Redesigning a minibinder against a Sphingomonas acyl-CoA thioesterase

The target was an acyl-CoA thioesterase from Sphingomonas.

Target sequence: MLGHINNVAMAALFESGRVRFNKAMDLSGWHGHRWLVAKVEINYLAEGHFPGDVEIATGVGDIGTRSWYLLSTAFQNGEPIATCDTVIVMSGGVNATALPLEFRAGLEAHRIRRG

Starting binder, 66 residues: SELIKEFKKEFEELVKFVNENNIETLKIMAGGFKFSIDKEDFEKNPEEYEKKFIEFEKKVLEKLKQ

The two are predicted to dock like this:
């Protein structure tokens, strides 16, 4: 037995973390615009084990003109076991060439660096 | 085998997750190995992606048994 959390379960945990983060930070959407998940990249750093609680921490990474990263780390027993880099693209709206300034400021307020 | 059936089931669930979330690219890296789904390319070659996923899982499993 591998003791792994399977890929779909881990992806769902990271997604749940992003949803909670976006809701808590009022980053879930912008009137007249849509969020598209362009990329999800999961990197396993160590073996996760069953049974065991997993904690997810999420923050904002690099912010582009119309896109931004959400950077998540999964912890088990205080140790990082996986990361998830998510690229979100804002789509829709008339003349949507750049992020609305207020929304960008919200992203900047929660920006982190992953070391 | 039961292991292969489990990997196929996980792959089906992973593809469903990608589709339900409209993810353009999903990448997974473990044990020095990597696997990825590009949604547009997957739609042209689904059986190749399943084969690659099973190979990826086998390699990761073998690495962890060391």
């Amino acid at each position: 037995m591998l003791g792994h959390i399977n890929n779909v379960a881990m992806a769902a945990l990271f997604e749940s973390g992003r949803v909670r983060f976006n809701k808590a930070m009022d980053l879930s959407g912008w009137h007249g615009h849509r969020w598209l998940v362009a990329k999800v990249e999961i990197n396993y750093l160590a073996e996760g084990h069953f049974p065991g609680d997993v904690e997810i921490a999420t923050g904002v990474g690099d912010i582009g003109t119309r896109s931004w990263y959400l950077l998540s780390t999964a912890f088990q027993n205080g140790e990082p076991i996986a990361t998830c880099d998510t690229v979100i693209v804002m789509s829709g709206g008339v003349n949507a060439t750049a992020l609305p300034l207020e929304f960008r400021a919200g992203l900047e307020a929660h920006r982190i660096r992953r070391g | 085998s039961e292991l292969i059936k489990e990997f196929k089931k996980e792959f089906e669930e992973l593809v469903k997750f990608v589709n339900e979330n409209n993810i353009e690219t999903l990448k997974i890296m473990a044990g020095g190995f990597k696997f990825s789904i590009d949604k547009e390319d997957f739609e042209k070659n689904p059986e190749e992606y399943e084969k690659k996923f099973i190979e990826f899982e086998k390699k990761v499993l073998e690495k962890l048994k060391q």

All structures and binding outcomes here were predicted by computer, not measured in the lab.

The first step made two changes to the starting design, which served as the reference: I23T and A30E. The binder's Ile23 sat in a loop against the target's Val37 and Val40, and its Ala30, on a strand, touched the target's Tyr44. If I had to sum up the predicted effect in two words, they'd be much worse. The variant had no reliable placement on the target. Both changes put polar groups at greasy contacts, so either could have been responsible.

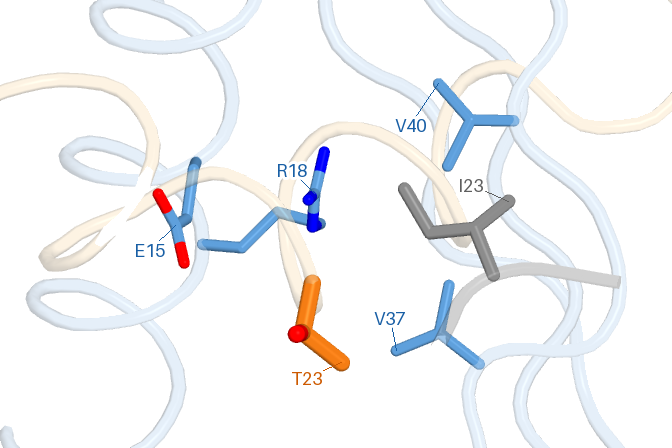
I23T overlaid on the reference pose near target Glu15, Arg18, Val37 and Val40, with the old side chain gray, the new one orange and target residues blue. Here and below, any dashes link polar atoms that lie close in one sampled model; a bond that most other predictions lack is treated as absent in the text.

Next came E57L in the binder's third helix, where Glu57 hydrogen-bonded to the target's Asn7. Predicted affinity for the target: sharply worsened. No dependable complex emerged. Leucine cannot hydrogen-bond through its side chain, which suggests that Asn7 needed a polar partner here.

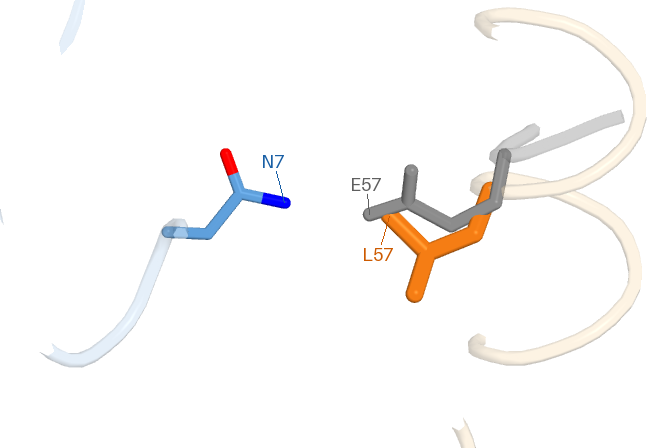
E57L beside target Asn7.

The third step combined E10R, I23A and E24M. Glu10, in the binder's first helix, touched the target's Asn6 and hydrogen-bonded to the side chain and backbone of Asn7. Ile23 lay on the target's valines, while Glu24 touched target Ala38 and made a backbone hydrogen bond with Val37. The consequence for modelled binding was a steep decline, with no convincing pose. Arginine cannot accept hydrogen bonds as glutamate does, and alanine has little reach, but these effects could not be separated.

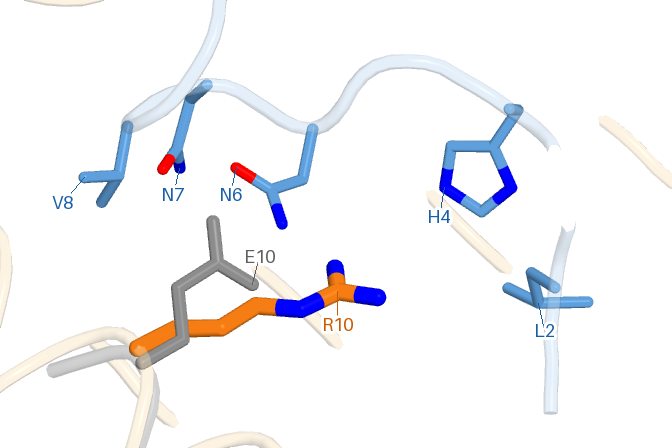
E10R with target Leu2, His4, Asn6, Asn7 and Val8.

F53I and L64Q both fell in the binder's third helix, where Phe53 grazed the target's Asn7 and Leu64 rested on its Leu2. Introduce the pair and what you got was a large drop in predicted binding. The position on the target became uncertain. Losing an aromatic ring may have disturbed the binder's own packing, though the glutamine could also have mattered.

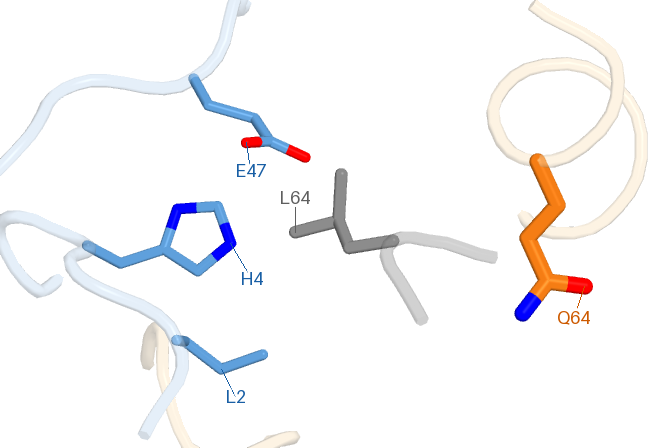
L64Q overlaid on the reference pose near target Leu2, His4 and Glu47.

E12K reversed a charge in the binder's first helix, at a position with no consistent target contact. Binding was evaluated by prediction, and the change neither helped nor hurt appreciably. Lys12 also stayed clear of the target, which probably explains the tolerance. Elsewhere, binder Lys27 was no longer close to the like-charged target Lys39, to no evident benefit. The reference stood.

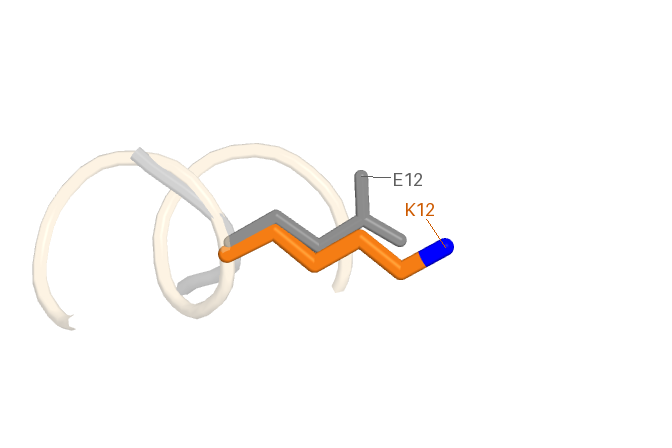
E12K, with no target residue near enough to draw.

The sixth step brought I23M, L26Q and L61S. Binder Ile23 contacted target Val37 and Val40, Leu26 on the strand also contacted Val40, and Leu61 in the third helix had no regular target contact. Computed for this trio: far weaker binding. No trustworthy pose was found. Swapping two leucines for polar residues could have weakened both the Val40 contact and the binder's core, and methionine's part was unknown.

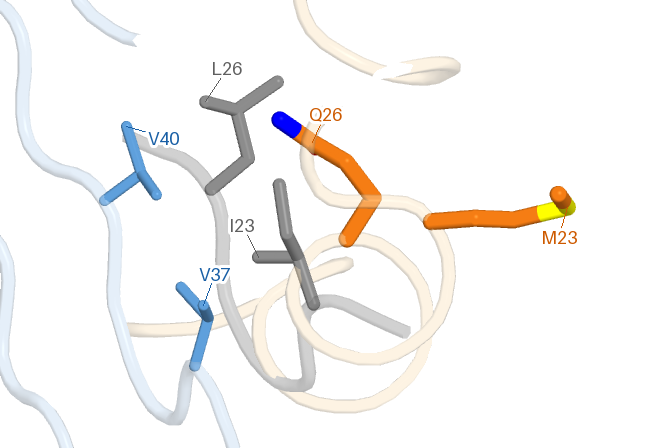
I23M and L26Q overlaid on the reference pose beside target Val37 and Val40.

Then L64E was tried alone, replacing the binder leucine that rested on target Leu2. In a word, the prediction was better, and this variant became the reference. Glu64 only brushed the target's Leu2 and Gly3, so the contacts did not explain the gain. The Lys27–Lys39 proximity disappeared again, but that had not helped with E12K. Perhaps this spot near the binder's end was exposed enough to prefer a charged residue.

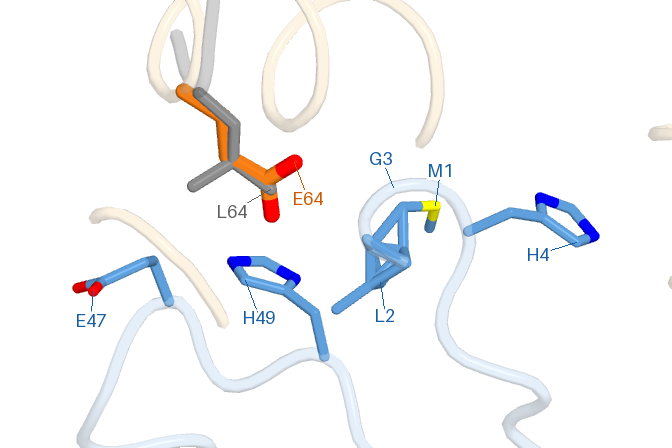
L64E with target Met1, Leu2, Gly3, His4, Glu47 and His49.

I23E and K27V followed. Binder Ile23 covered target Val37 and Val40, while Lys27 lay against target Glu41 and made backbone hydrogen bonds with Val40 and Ile42. Expected affinity: roughly maintained, so the reference stayed. Glu23 lost Val37 but kept Val40 and formed a salt bridge with target Arg18, plausibly a fair trade. Val27 preserved the lysine's contacts, as might be expected of a residue at home in strands. Binder Glu64 also came near the like-charged target Glu47.

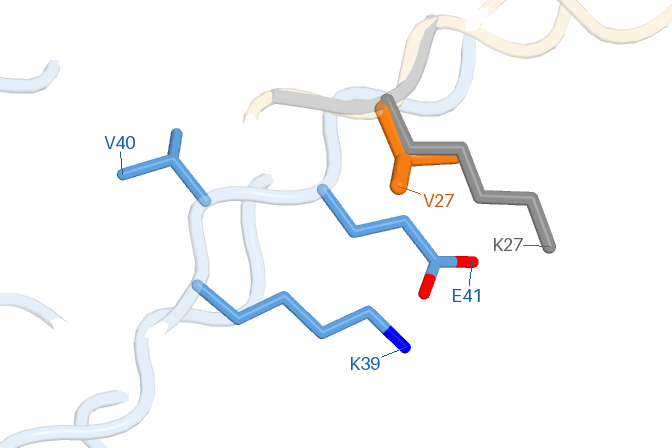
K27V with target Lys39, Val40 and Glu41.

The ninth step paired E10N with E64M. In the reference, binder Glu10 hydrogen-bonded to target His4 and Asn7, including the Asn7 backbone, and Glu64 skimmed Leu2 and Gly3. The consequence was much poorer predicted binding. Asn10 only grazed target Val8, and Met64 had no lasting contact. The shorter, neutral asparagine probably could not sustain the hydrogen bonds, although the change also undid the favorable Glu64.

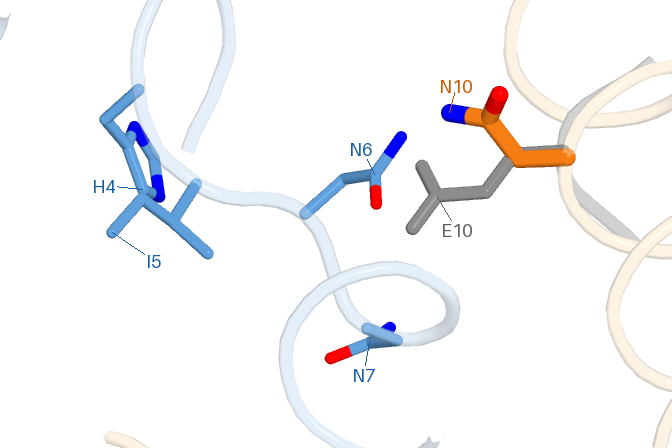
E10N with target His4, Ile5, Asn6 and Asn7.

M29D changed a binder strand residue that lay across target Glu41 and Asn43 and made backbone hydrogen bonds with Ile42 and Tyr44. Introduce it and what you got was a severe decline in modelled binding, without a credible pose. Aspartate would have put a negative charge beside Glu41, making repulsion a likely cause.

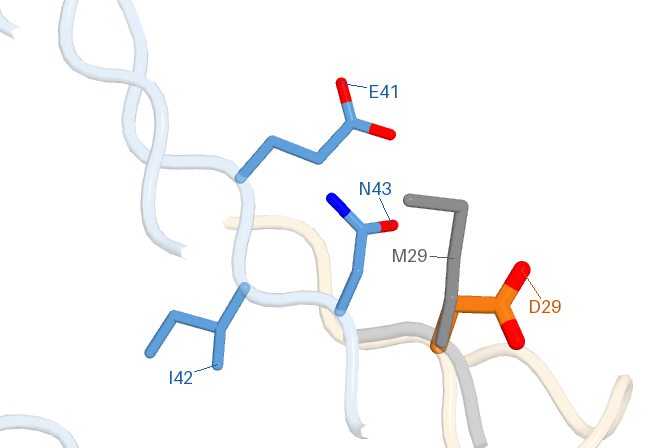
M29D with target Glu41, Ile42 and Asn43.

F17V and K27Y came together. Phe17, in the binder's first helix, pressed on Ala11 and Ala12 of a target helix, and Lys27 paired with the target strand beside Glu41. When binding was computed, the pair hurt it badly, and the binder had no well-defined placement. Small alanines leave room for a large ring that valine probably could not fill, though the bulky tyrosine may have contributed too.

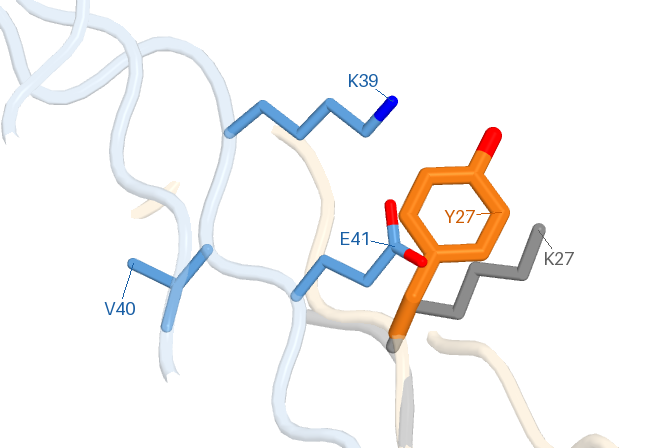
K27Y with target Lys39, Val40 and Glu41.

The twelfth step tested I23A by itself, trimming the binder side chain that covered target Val37 and Val40. Computed for I23A: far weaker binding. There was no reliable complex, so this change alone might have accounted for the third step's result. Position 23 seemed to need enough side chain to reach the target, whether through isoleucine's hydrophobic bulk or glutamate's mix of packing and a salt bridge.

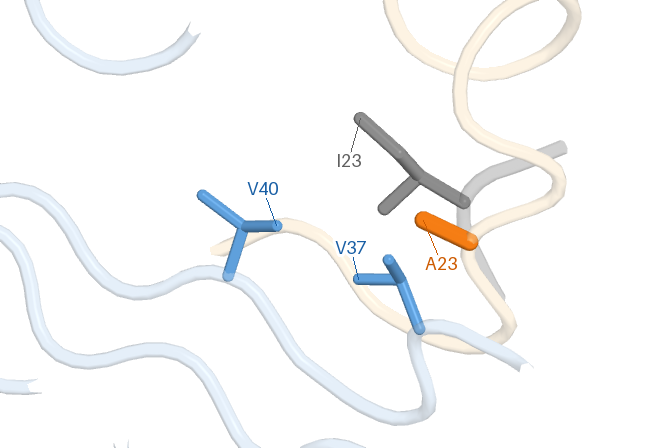
I23A beside target Val37 and Val40.

Next were E13S, L14A and I23W. In the binder's first helix, Glu13 just reached target Val8 and Leu14 sat firmly on it, while Ile23 occupied the Val37 and Val40 patch. Summed up briefly, the prediction was much worse, with the pose left in doubt. Alanine may have uncovered Val8 and tryptophan may have crowded the valines, but no single change could be blamed.

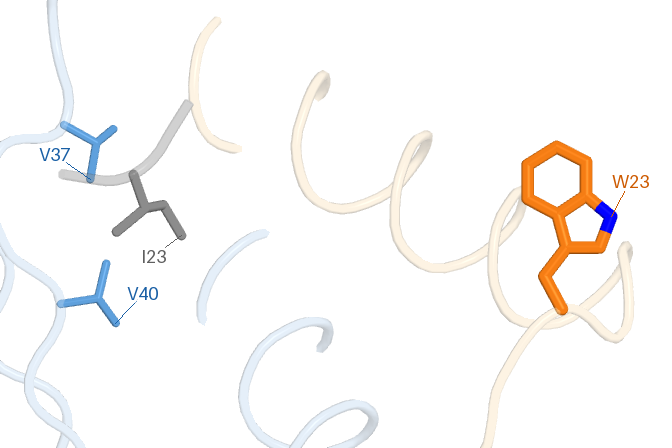
I23W overlaid on the reference pose beside target Val37 and Val40.

E13K then reversed the charge of the binder residue that lightly touched target Val8. Predicted affinity: greatly worsened. Yet Lys13 made fuller contact with Val8, and binder Glu64 gained a hydrogen bond to target His4 while nearing Glu47. These contacts did not readily explain the loss, a reminder that more contact need not mean a better design.

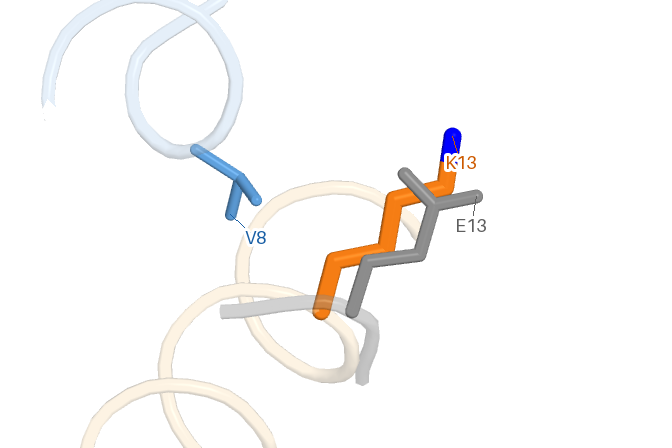
E13K beside target Val8.

The fifteenth step joined F7Y and L26I. Phe7, in the binder's first helix, leaned on target His4, and Leu26 leaned on target Val40. The consequence was that modelled binding worsened, though less steeply than in the earlier losses. Tyr7 made no persistent target contact, while Ile26 still met Val40. Either the lost His4 contact or isoleucine's different branching could have been the cost.

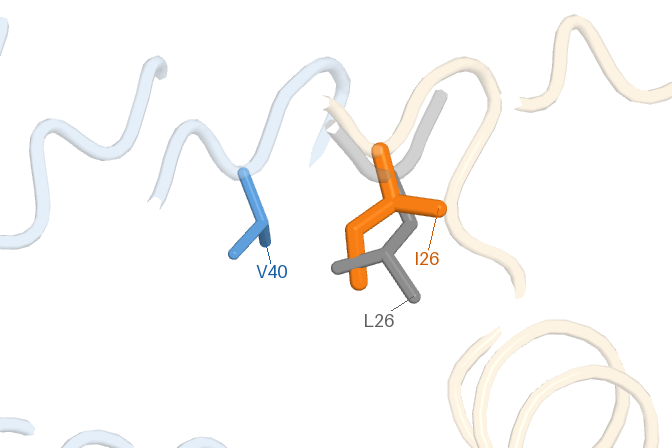
L26I beside target Val40.

F7Y appeared again, now with T25V. Besides Phe7 on target His4, this involved Thr25, a binder strand residue that touched target Lys39 and made backbone hydrogen bonds with Ala38 and Val40. Introduce these two and what you got was an improvement in predicted binding, and a new reference with both changes. Tyr7 again stayed off the target, and Val25 kept the threonine's contacts. Binder Glu10 regained its contact with target Asn6, and Glu64 sat near Glu47.

Valine may have suited the hydrocarbon stem of Lys39 better than threonine did. Because F7Y was shared with the previous step, the difference between them pointed to T25V helping, L26I hurting, or both.

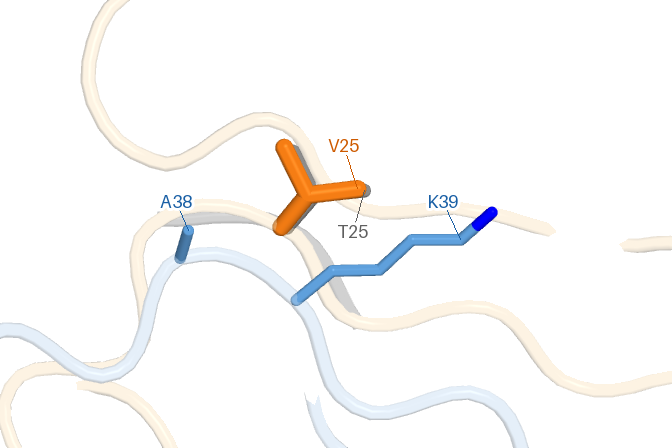
T25V with target Ala38 and Lys39.

E13W and E24K followed. Binder Glu13 glanced off target Val8, and Glu24 touched target Ala38 while bonding to Val37 through its backbone. Binding was evaluated computationally, and the pair hurt it greatly, leaving no dependable pose. As with E13K, replacing Glu13 accompanied a large loss. Both variants also made the binder more positive, though neither charge nor tryptophan's bulk was established as the cause.

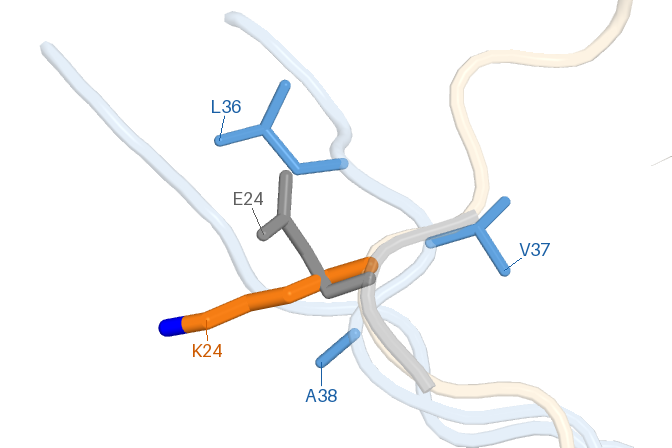
E24K with target Leu36, Val37 and Ala38.

The eighteenth step combined E24F, M29N and F42M. Binder Glu24 sat at target Val37 and Ala38, Met29 spanned target Glu41 and Asn43, and Phe42 in the binder's second helix had no regular target contact. Computed for this set: tighter binding, and all three changes entered the reference.

Phe24 kept the backbone bond and the Ala38 contact, Met42 remained away from the target, and binder Lys27 now rested against target Lys39. Asn29 preserved the strand pairing and added hydrogen bonds to Glu41 and Asn43. Unlike the similarly sized aspartate, asparagine is neutral and can donate a hydrogen bond to glutamate. That made it an attractive explanation, but it was never tested alone.

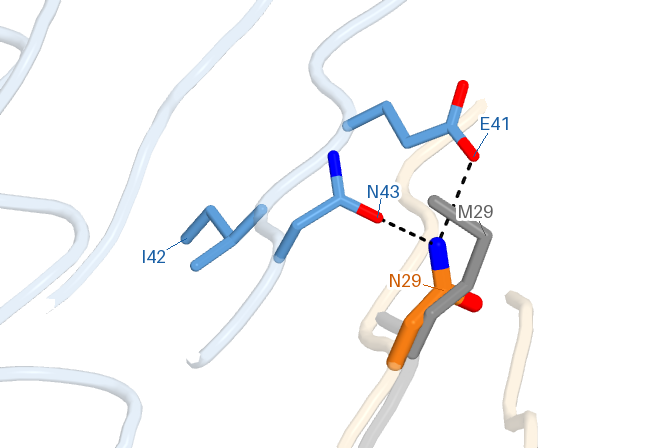
M29N with target Glu41, Ile42 and Asn43.

That variant was the best overall, carrying F7Y, E24F, T25V, M29N, F42M and L64E. Its predicted binding was far better than the starting design's, and its interface was modelled with confidence.

Final sequence: SELIKEYKKEFEELVKFVNENNIFVLKINAGGFKFSIDKEDMEKNPEEYEKKFIEFEKKVLEKEKQ

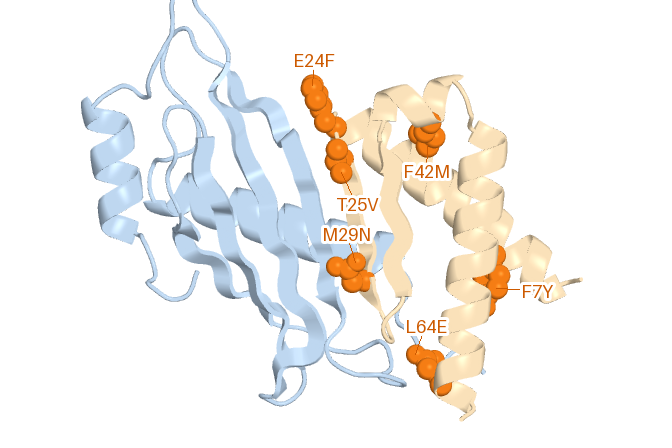
The final complex, with the target pale blue, the binder pale orange and side chains that differ from the start as orange spheres.

The predictions favored a binder that paired its backbone with the target's strand from Val37 to Tyr44, using binder positions 24, 25, 27 and 29. The best design had phenylalanine at 24, valine at 25, lysine at 27 and a neutral hydrogen-bonding asparagine at 29, facing target Glu41 and Asn43. Hydrophobic side chains covered the rest: binder Leu14 on target Val8, Phe17 on Ala11 and Ala12, Ile23 and Leu26 on Val40, and Ile28 and Ala30 on Tyr44. Position 23 appeared to need reach, with a glutamate contacting target Arg18 as a possible alternative.

The predictions also favored binder glutamates at 10 and 57 to hydrogen-bond with target Asn7, and at 13 and 64 for less clear reasons. The clearest things to avoid were alanine at 23, a negative charge at 29, leucine at 57 and lysine at 13. Shrinking Leu14 or Phe17, or replacing Leu26, also looked risky, though those changes were only seen in combinations.